# Fitting a nanobody to an anti-sigma factor antagonist

How does a binder cover a greasy surface with charges at its edge? Our target, an anti-sigma factor antagonist from Bacillota, poses that problem: its largely helical site mixes hydrophobic side chains and glycines with flanking arginines.

Here is the target: MEQNMEEYAIIDNYLCIKMPQEVDHHGAAGIRECADRLILDDKVKNIVFDFENTTFMDSSGLGIIIGRYRKISCFGGKVYAINTSERINRILKASGMSAIIEILA

And here is our starting nanobody: QVQLVETGGGLVQPGGSLRLSCTASGFTSDFYIDNWVRQAPGKGLEWLSGINVIGGSTSYADSVKGRFTISRDNAKNTLYLQMNSLQPDDTAVYFCARLTYDEDEDGDDVYMYWGQGTQVTVSS

Computed backbone of the complex, before any changes:
């Protein structure tokens, strides 16, 4: 697995995922696989997507967010976005993602 | 064949109200987020509001908060936008848009579908 586990941190029941510079189909499968394993194995309830390094995101990135939201929402879990650039913020809002993800300042 | 059909547009005086409807048909997706978007003459698209199908969570653009209300009737597969306190700068074509999500063996599929739009004109 080429995705570094240092991009994933679990603090209490929060899984924090550091998203790559470009969130597209090339990296999406790895993120999905690692996140899903951690959710299952470590009793994760809430997810934080960290966009500090992210400059681009396409529909594959939206799929990562939606898919992880669907997995935890049945347990009352919440999904958050942090460190979003103005561009990423616009993408999230224009796609309606504000209805499932809380964007923090 | 998926379809989104908006209705309820028309001419209204400033300060008036309208309720837009969007009926969806043919969708088989696992999850979706429904949105209202508008385009004023000569301008780009402006996202107004969204609602997720599962939790009913809603979100609004600052420009319409407190005046517009999004809601759904799941039994009728119909999305609504109640628009109050309308002003001339609300004049636009209003679209419903559906973001669909499906999980398959090859990954997550996300698509955006659009209706044809309905005209709202607020006379000055």
């Amino acid at each position: 697995m080429e995705q570094n586990m240092e991009e994933y941190a679990i603090i209490d029941n929060y899984l924090c995922i550091k998203m790559p510079q470009e969130v597209d189909h090339h990296g999406a499968a790895g993120i999905r696989e690692c996140a899903d394993r951690l959710i299952l194995d470590d009793k994760v309830k809430n997810i934080v997507f960290d966009f500090e390094n992210t400059t681009f995101m396409d529909s594959s990135g939206l799929g990562i967010i939606i898919g992880r939201y669907r997995k935890i929402s049945c347990f009352g879990g919440k999904v958050y976005a942090i460190n979003t650039s103005e561009r990423i913020n616009r993408i999230l809002k224009a796609s309606g993602m504000s209805a499932i993800i809380e964007i923090l300042a | 064949q998926v379809q989104l059909v908006e209705t309820g547009g028309g001419l209204v005086q400033p300060g008036g109200s309208l309720r837009l409807s969007c009926t969806a048909s043919g969708f088989t997706s696992d999850f979706y987020i429904d949105n209202w978007v508008r385009q004023a003459p000569g301008k780009g698209l402006e996202w107004l509001s969204g609602i997720n199908v599962i939790g009913g969570s809603t979100s609004y653009a600052d420009s319409v908060k407190g005046r517009f209300t999004i809601s759904r009737d799941n039994a009728k597969n119909t999305l609504y936008l109640q628009m109050n306190s309308l002003q001339p700068d609300d004049t636009a074509v209003y679209f419903c848009a559906r973001l669909t999500y499906d999980e398959d063996e090859d990954g997550d599929d996300v698509y955006m579908y659009w209706g044809q739009g309905t005209q709202v004109t607020v006379s000055s």

Every structure and change in binding we discuss is computed, not measured. Residues are numbered sequentially along each chain, without an antibody scheme.

At the outset, the binder's CDR1 loop sets Phe31 and Ile33 against target Ile100 and its neighbours. In CDR2, Asn52 hydrogen-bonds to target Tyr69, while CDR3 lies along the target helix from Leu62 to Arg70. Each variant makes its swaps in the best design so far and is compared with it.

## Ser57Leu and Tyr101Thr

Binder Ser57, in CDR2, grazes target Ala99, while Tyr101, in CDR3, covers target Gly63, Ile66, Gly67 and Arg70. Predicted affinity falls sharply, and no reliable pose emerges. Glycines leave a helix flat enough for a ring to lie on, and threonine probably cannot replace that ring, though the leucine may also hurt.

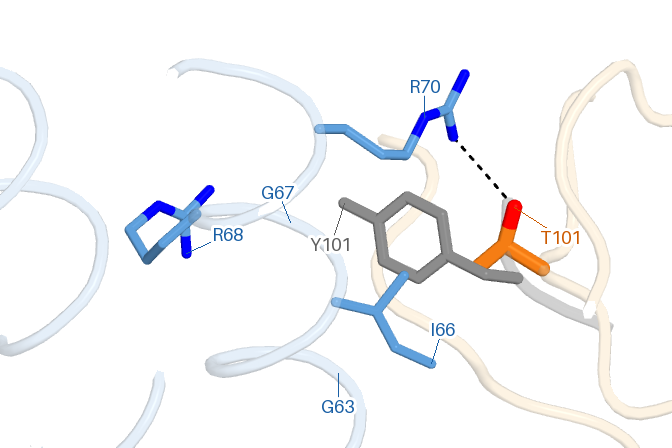
Tyr101Thr is shown with the old side chain gray, the new one orange, and target Gly63, Ile66, Gly67, Arg68 and Arg70 blue. Each close-up shows one of several predicted models, with close polar atoms joined by dashes; the description keeps to bonds found in a majority of the models.

## Asn52Ala and Tyr101Leu

We swap the same tyrosine along with Asn52, which bonds to target Tyr69 and rests on Ile100. This variant is expected to be a weaker binder. Alanine loses the hydrogen bond, and leucine keeps only target Ile66. Either loss could outweigh a new salt bridge from binder Glu103 to target Arg70.

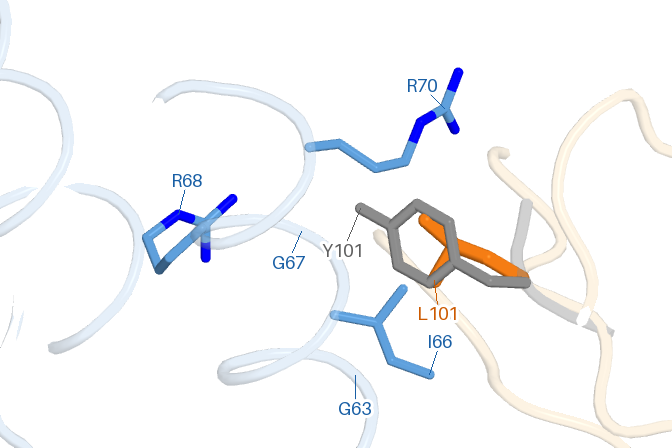
Tyr101Leu appears beside target Gly63, Ile66, Gly67, Arg68 and Arg70.

## Glu103Tyr and Val110Asn

In CDR3, Glu103 brushes target Lys71 and Val110 sits against target Leu62. Predicted binding is much weaker, with no dependable pose. A polar amide plausibly suits that leucine poorly, but removing an acid near a lysine may matter too.

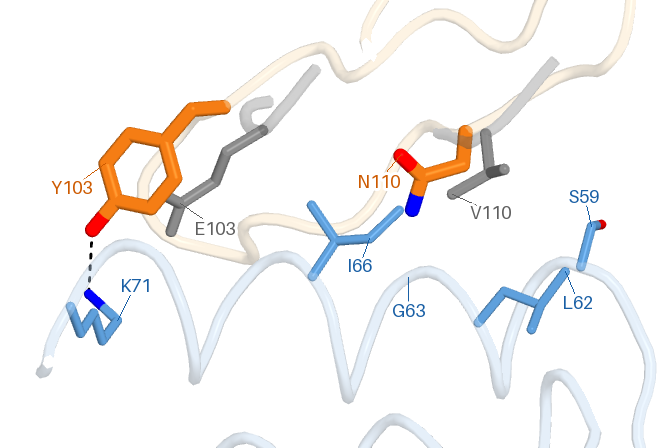
Val110Asn and Glu103Tyr appear with target Ser59, Leu62, Gly63, Ile66 and Lys71.

## Ser57Gly and Tyr101Val

We return to the serine beside target Ala99 and the tyrosine over the target's glycines. Predicted affinity falls. Gly57 still skims Ala99, but Val101 reaches only target Ile66. Lost coverage of the helix is a likely cause, although this pair cannot separate the swaps.

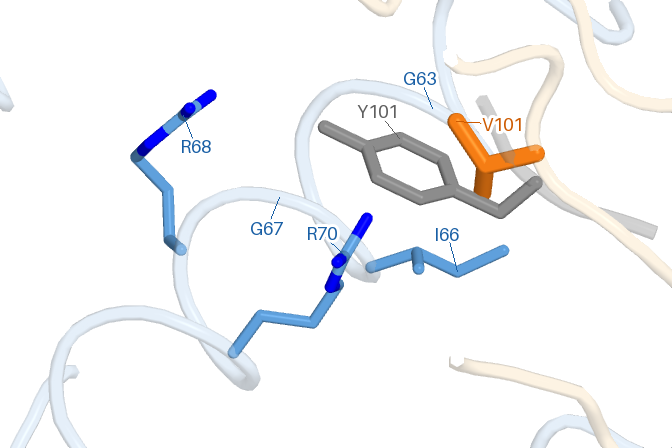
Tyr101Val is drawn against target Gly63, Ile66, Gly67, Arg68 and Arg70.

## Leu99Arg

Leu99, at the base of CDR3, leans on target Ser95. This swap is expected to reduce affinity greatly. The binder can no longer be placed with confidence, perhaps because a long, charged side chain would be buried without a partner.

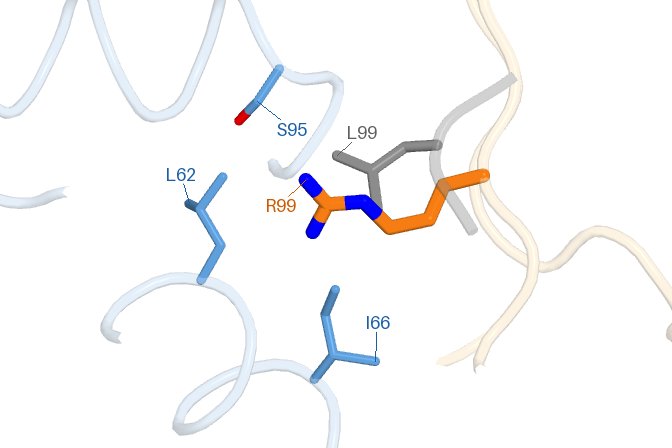
Leu99Arg is laid onto the earlier design's pose, with target Leu62, Ile66 and Ser95.

## Ser57Gly

Now Ser57, in marginal contact with target Ala99, changes alone. Predicted affinity rises, and we carry Gly57 forward. The contacts stay the same and do not explain the gain. It does suggest that valine was the liability in the earlier pairing.

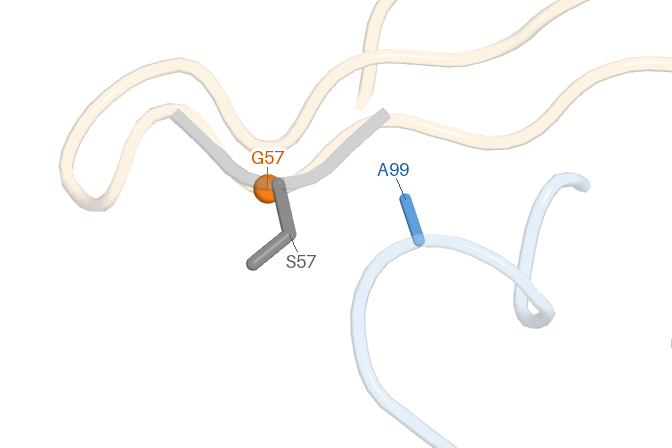
Ser57Gly is shown next to target Ala99.

## Gly107Tyr

Gly107, in CDR3, only just reaches target Arg32. Predicted binding is essentially unchanged, so glycine stays. The tyrosine meets target His25 while binder Asp108 leaves target Gly63, and these effects may cancel.

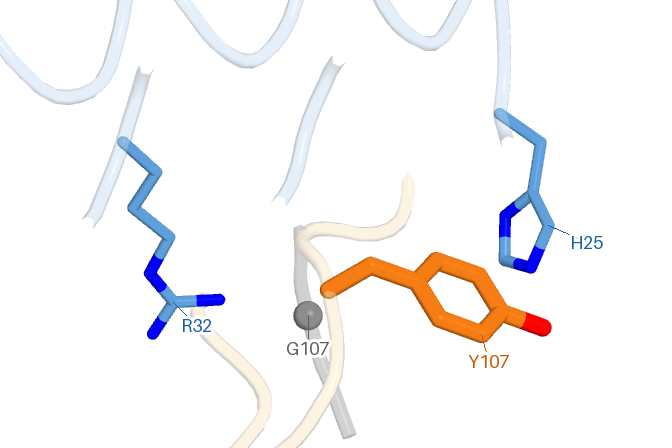
Gly107Tyr appears with target His25 and Arg32.

## Ser29Tyr

Ser29, in CDR1, has no lasting contact with the target. With tyrosine here, predicted binding is weaker. The ring finds no partner either. Binder Asp30 gains a salt bridge to target Arg70 and binder Leu99 loses target Ser95, so the harm may be indirect.

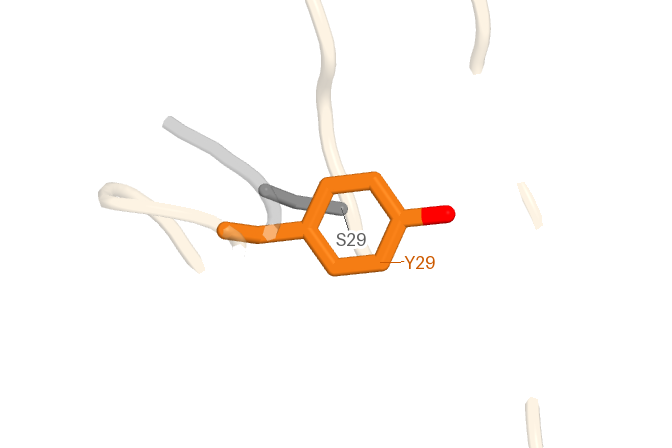
Ser29Tyr is shown with no target residue close enough to draw.

## Asp30Arg and Asn35Val

In CDR1, Asp30 lightly touches target Arg70, and Asn35 skims target Ser95 and Gly96. Predicted affinity drops steeply, leaving no trustworthy pose. Repulsion between arginines is one possible cause, and losing the polar side chain at binder position 35 is another.

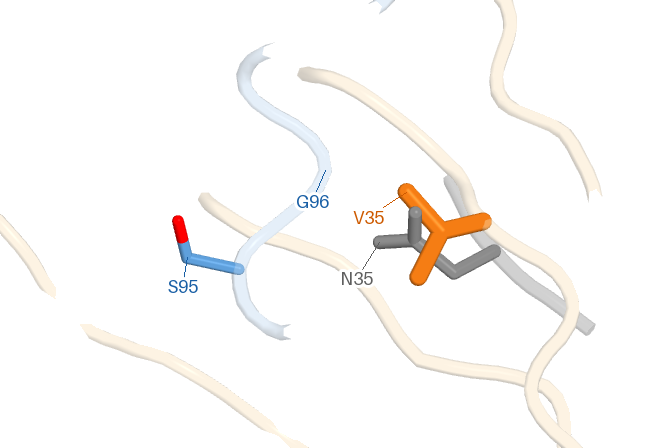
Asn35Val is drawn beside target Ser95 and Gly96.

## Gly50Leu and Glu103Phe

Gly50, in CDR2, grazes target Ala99, while binder Glu103 brushes target Arg70 and Lys71. We expect a far weaker binder from this pair, and its pose is uncertain. Leucine may not fit where glycine sits, and phenylalanine gives up a charge suited to its basic neighbours.

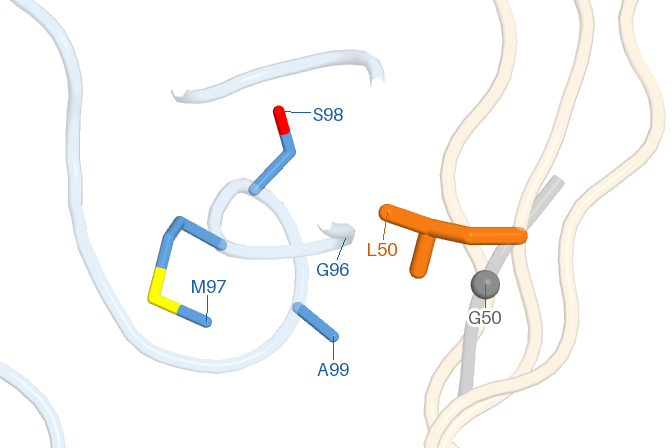
Gly50Leu appears with target Gly96, Met97, Ser98 and Ala99.

## Tyr101Arg

Here the ring spanning target Gly63 to Arg70 is the only thing replaced. Predicted binding is far weaker, and no convincing pose remains. Arginine presumably sacrifices the ring's packing while bringing positive charge toward the target's own arginines.

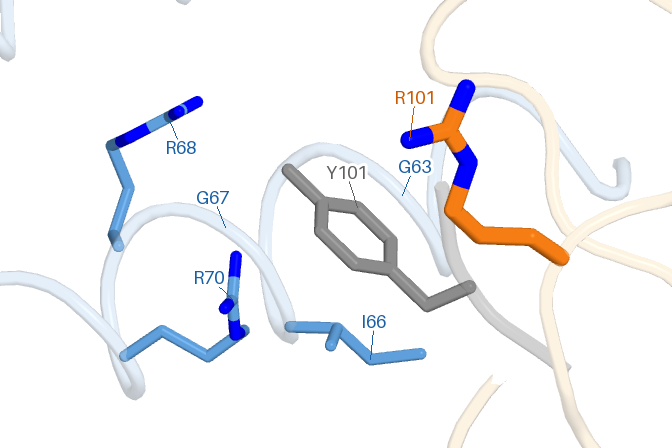
Tyr101Arg is laid onto the earlier design's pose, with target Gly63, Ile66, Gly67, Arg68 and Arg70.

## Asn35Tyr and Asp106Asn

Binder Asn35 skims target Ser95 and Gly96, and Asp106, in CDR3, grazes target Arg32. These swaps are expected to reduce affinity. Tyr35 presses on both its neighbours, but binder Ile33 loses target Gly96 and Met97, binder Val110 loses target Leu62, and Asn106 makes no steady contact. The added bulk may displace existing packing.

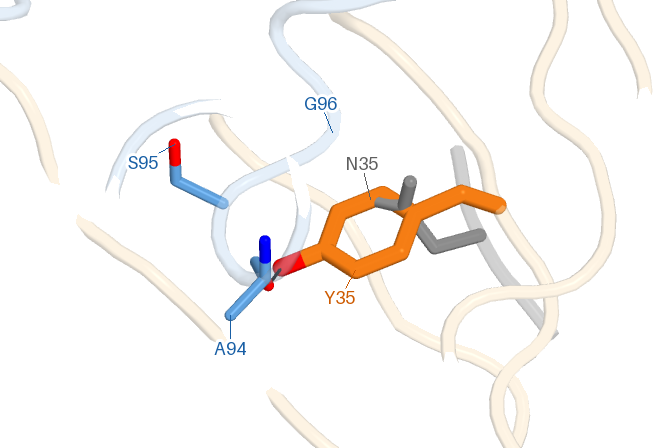
Asn35Tyr is shown with target Ala94, Ser95 and Gly96.

## Asn35Pro

The same asparagine, at the fringe of target Ser95 and Gly96, now becomes proline. Predicted affinity falls a long way, with no reliable pose. Proline lacks a backbone amide hydrogen and may distort the strand supporting CDR1.

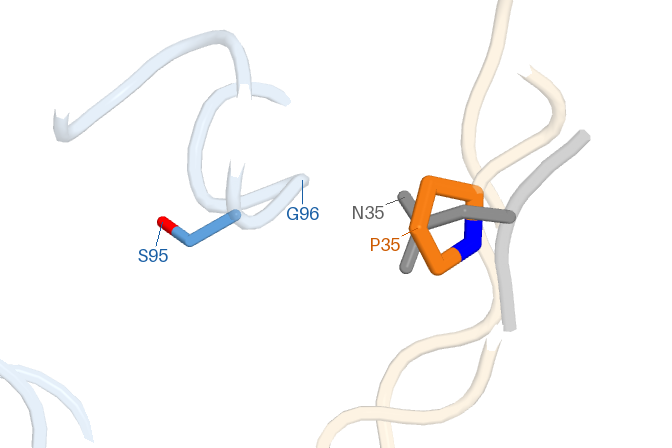
Asn35Pro appears next to target Ser95 and Gly96.

## Asp104Ser and Asp108Glu

In CDR3, Asp104 has no steady partner, while Asp108 now forms a salt bridge with target Arg32 and rests on Gly63. Predicted binding is stronger, and both swaps join the best design so far. Glu108 keeps those contacts, packs against target Arg32 and also bridges to target Arg68. Its extra reach is a plausible explanation, though Ser104 may contribute.

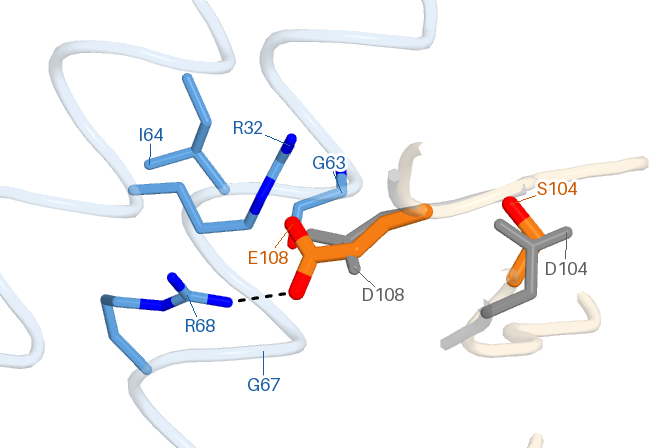
Asp108Glu and Asp104Ser appear with target Arg32, Gly63, Ile64, Gly67 and Arg68.

## Asp102Leu and Gly107Tyr

Asp102, also in CDR3, makes no lasting contact, and Gly107 brushes target Arg32. Predicted affinity holds about level, so neither swap is kept. Leu102 finds no partner, Tyr107 again meets target His25, binder Glu103 pairs with target Arg32, and binder Asp109 hydrogen-bonds to target Ser59. Added contacts, it seems, need not bring a net gain.

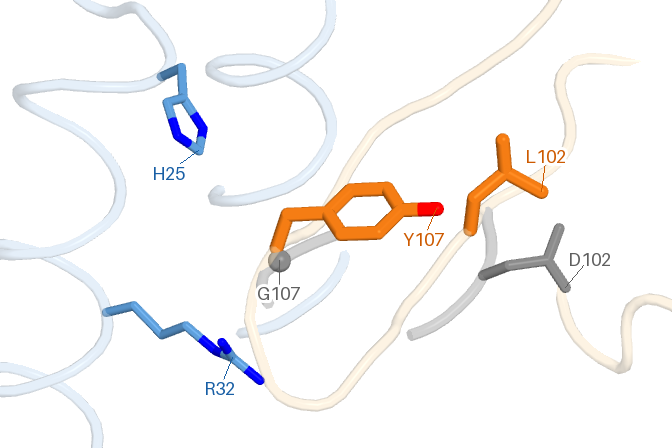
Gly107Tyr and Asp102Leu are drawn with target His25 and Arg32.

## Glu105Pro and Gly107Ser

In the same loop, Glu105 has no stable target contact, while Gly107 lies just within reach of target Arg32. The pair is expected to enhance affinity, and we keep both. Contacts at these positions do not change. Adding proline and removing glycine both restrict a backbone, so the loop may pay less to adopt its bound shape.

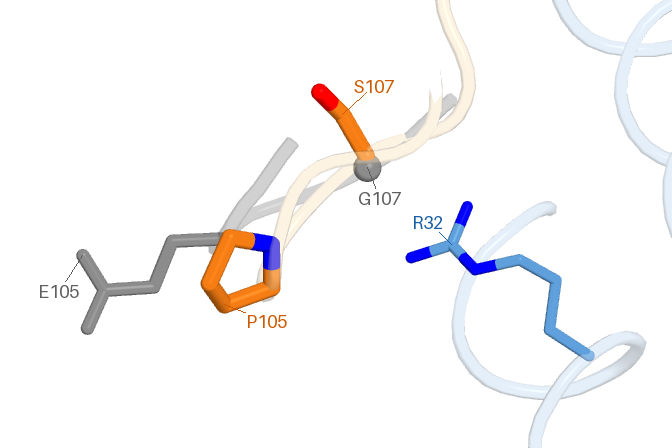
Gly107Ser and Glu105Pro are shown with target Arg32.

## Asp30Gln and Glu108Gln

Binder Asp30 grazes target Arg70, while Glu108 lies against target Arg32 and Gly63 and bridges to Arg68. Predicted affinity falls heavily. Gln30 still grazes Arg70, but Gln108 retains only Arg32. Glutamine is about the size of glutamate, which points to lost charge, although both acids disappear together.

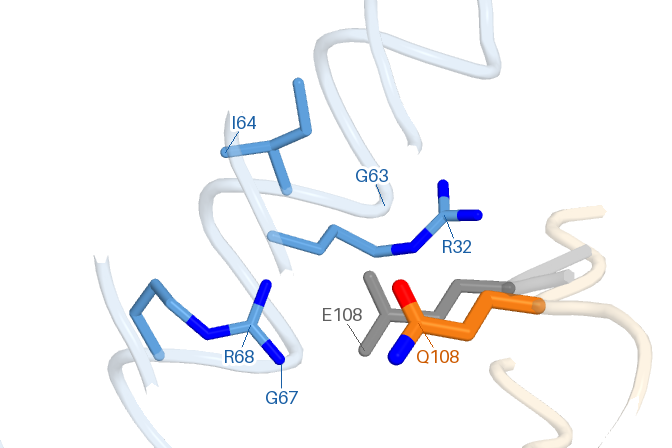
Glu108Gln appears beside target Arg32, Gly63, Ile64, Gly67 and Arg68.

## Phe31Ile and Glu108Ser

Binder Phe31 nestles among target Ile66, Tyr69, Arg70 and Ile100, and Glu108 holds its bridge to target Arg68. This variant is expected to be a much weaker binder, and it has no credible pose. Isoleucine probably fills the ring's space poorly, and serine cannot form a salt bridge. Either could be responsible.

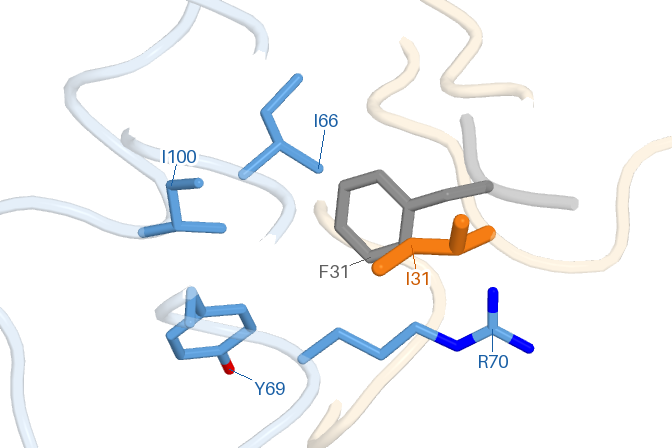
Phe31Ile is drawn among target Ile66, Tyr69, Arg70 and Ile100.

## Ser57Gly, Asp104Ser, Glu105Pro, Gly107Ser and Asp108Glu together

The best design overall carries these five swaps: QVQLVETGGGLVQPGGSLRLSCTASGFTSDFYIDNWVRQAPGKGLEWLSGINVIGGGTSYADSVKGRFTISRDNAKNTLYLQMNSLQPDDTAVYFCARLTYDESPDSEDVYMYWGQGTQVTVSS

Its predicted binding is far stronger than that of the starting nanobody, and its interface is modelled with confidence.

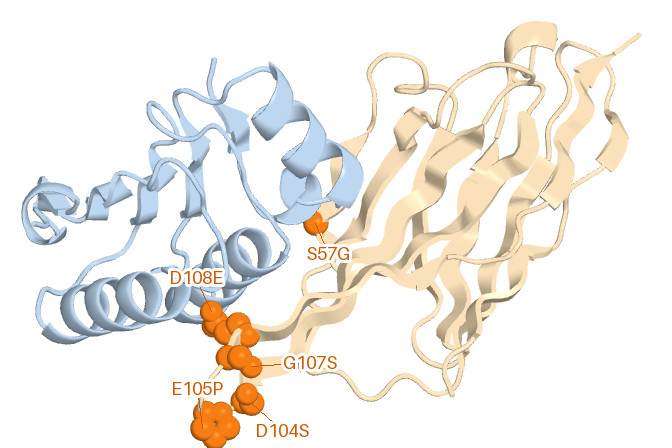
The whole final complex shows the target in pale blue, the binder in pale orange, and side chains that differ from the start as orange spheres.

So what does this target want? The predictions favor an aromatic ring at binder position 101, lying over target Gly63 and Gly67, since every variant lacking that tyrosine fares worse. They also favor keeping Phe31 in its hydrophobic niche, Asn52 bonded to target Tyr69 and Val110 against target Leu62, though that evidence comes from paired swaps. Binder Ile33, Leu99 and Met112 complete the nonpolar face.

At the edge, the predictions favor acids facing the target's arginines, especially a glutamate at binder position 108 that reaches target Arg68. In the final model, binder Glu103 also pairs with target Arg70, and Asp106 makes a backbone hydrogen bond with target Arg32. Glycine at binder position 57 and the Pro105 and Ser107 pair are favored too, possibly through loop shape.

What the predictions discourage is arginine at binder positions 99 or 101, proline at 35 and tyrosine at 29. Less certainly, they argue against bulk at 35 or 50, and against neutralizing the acids that face the target's positive rim.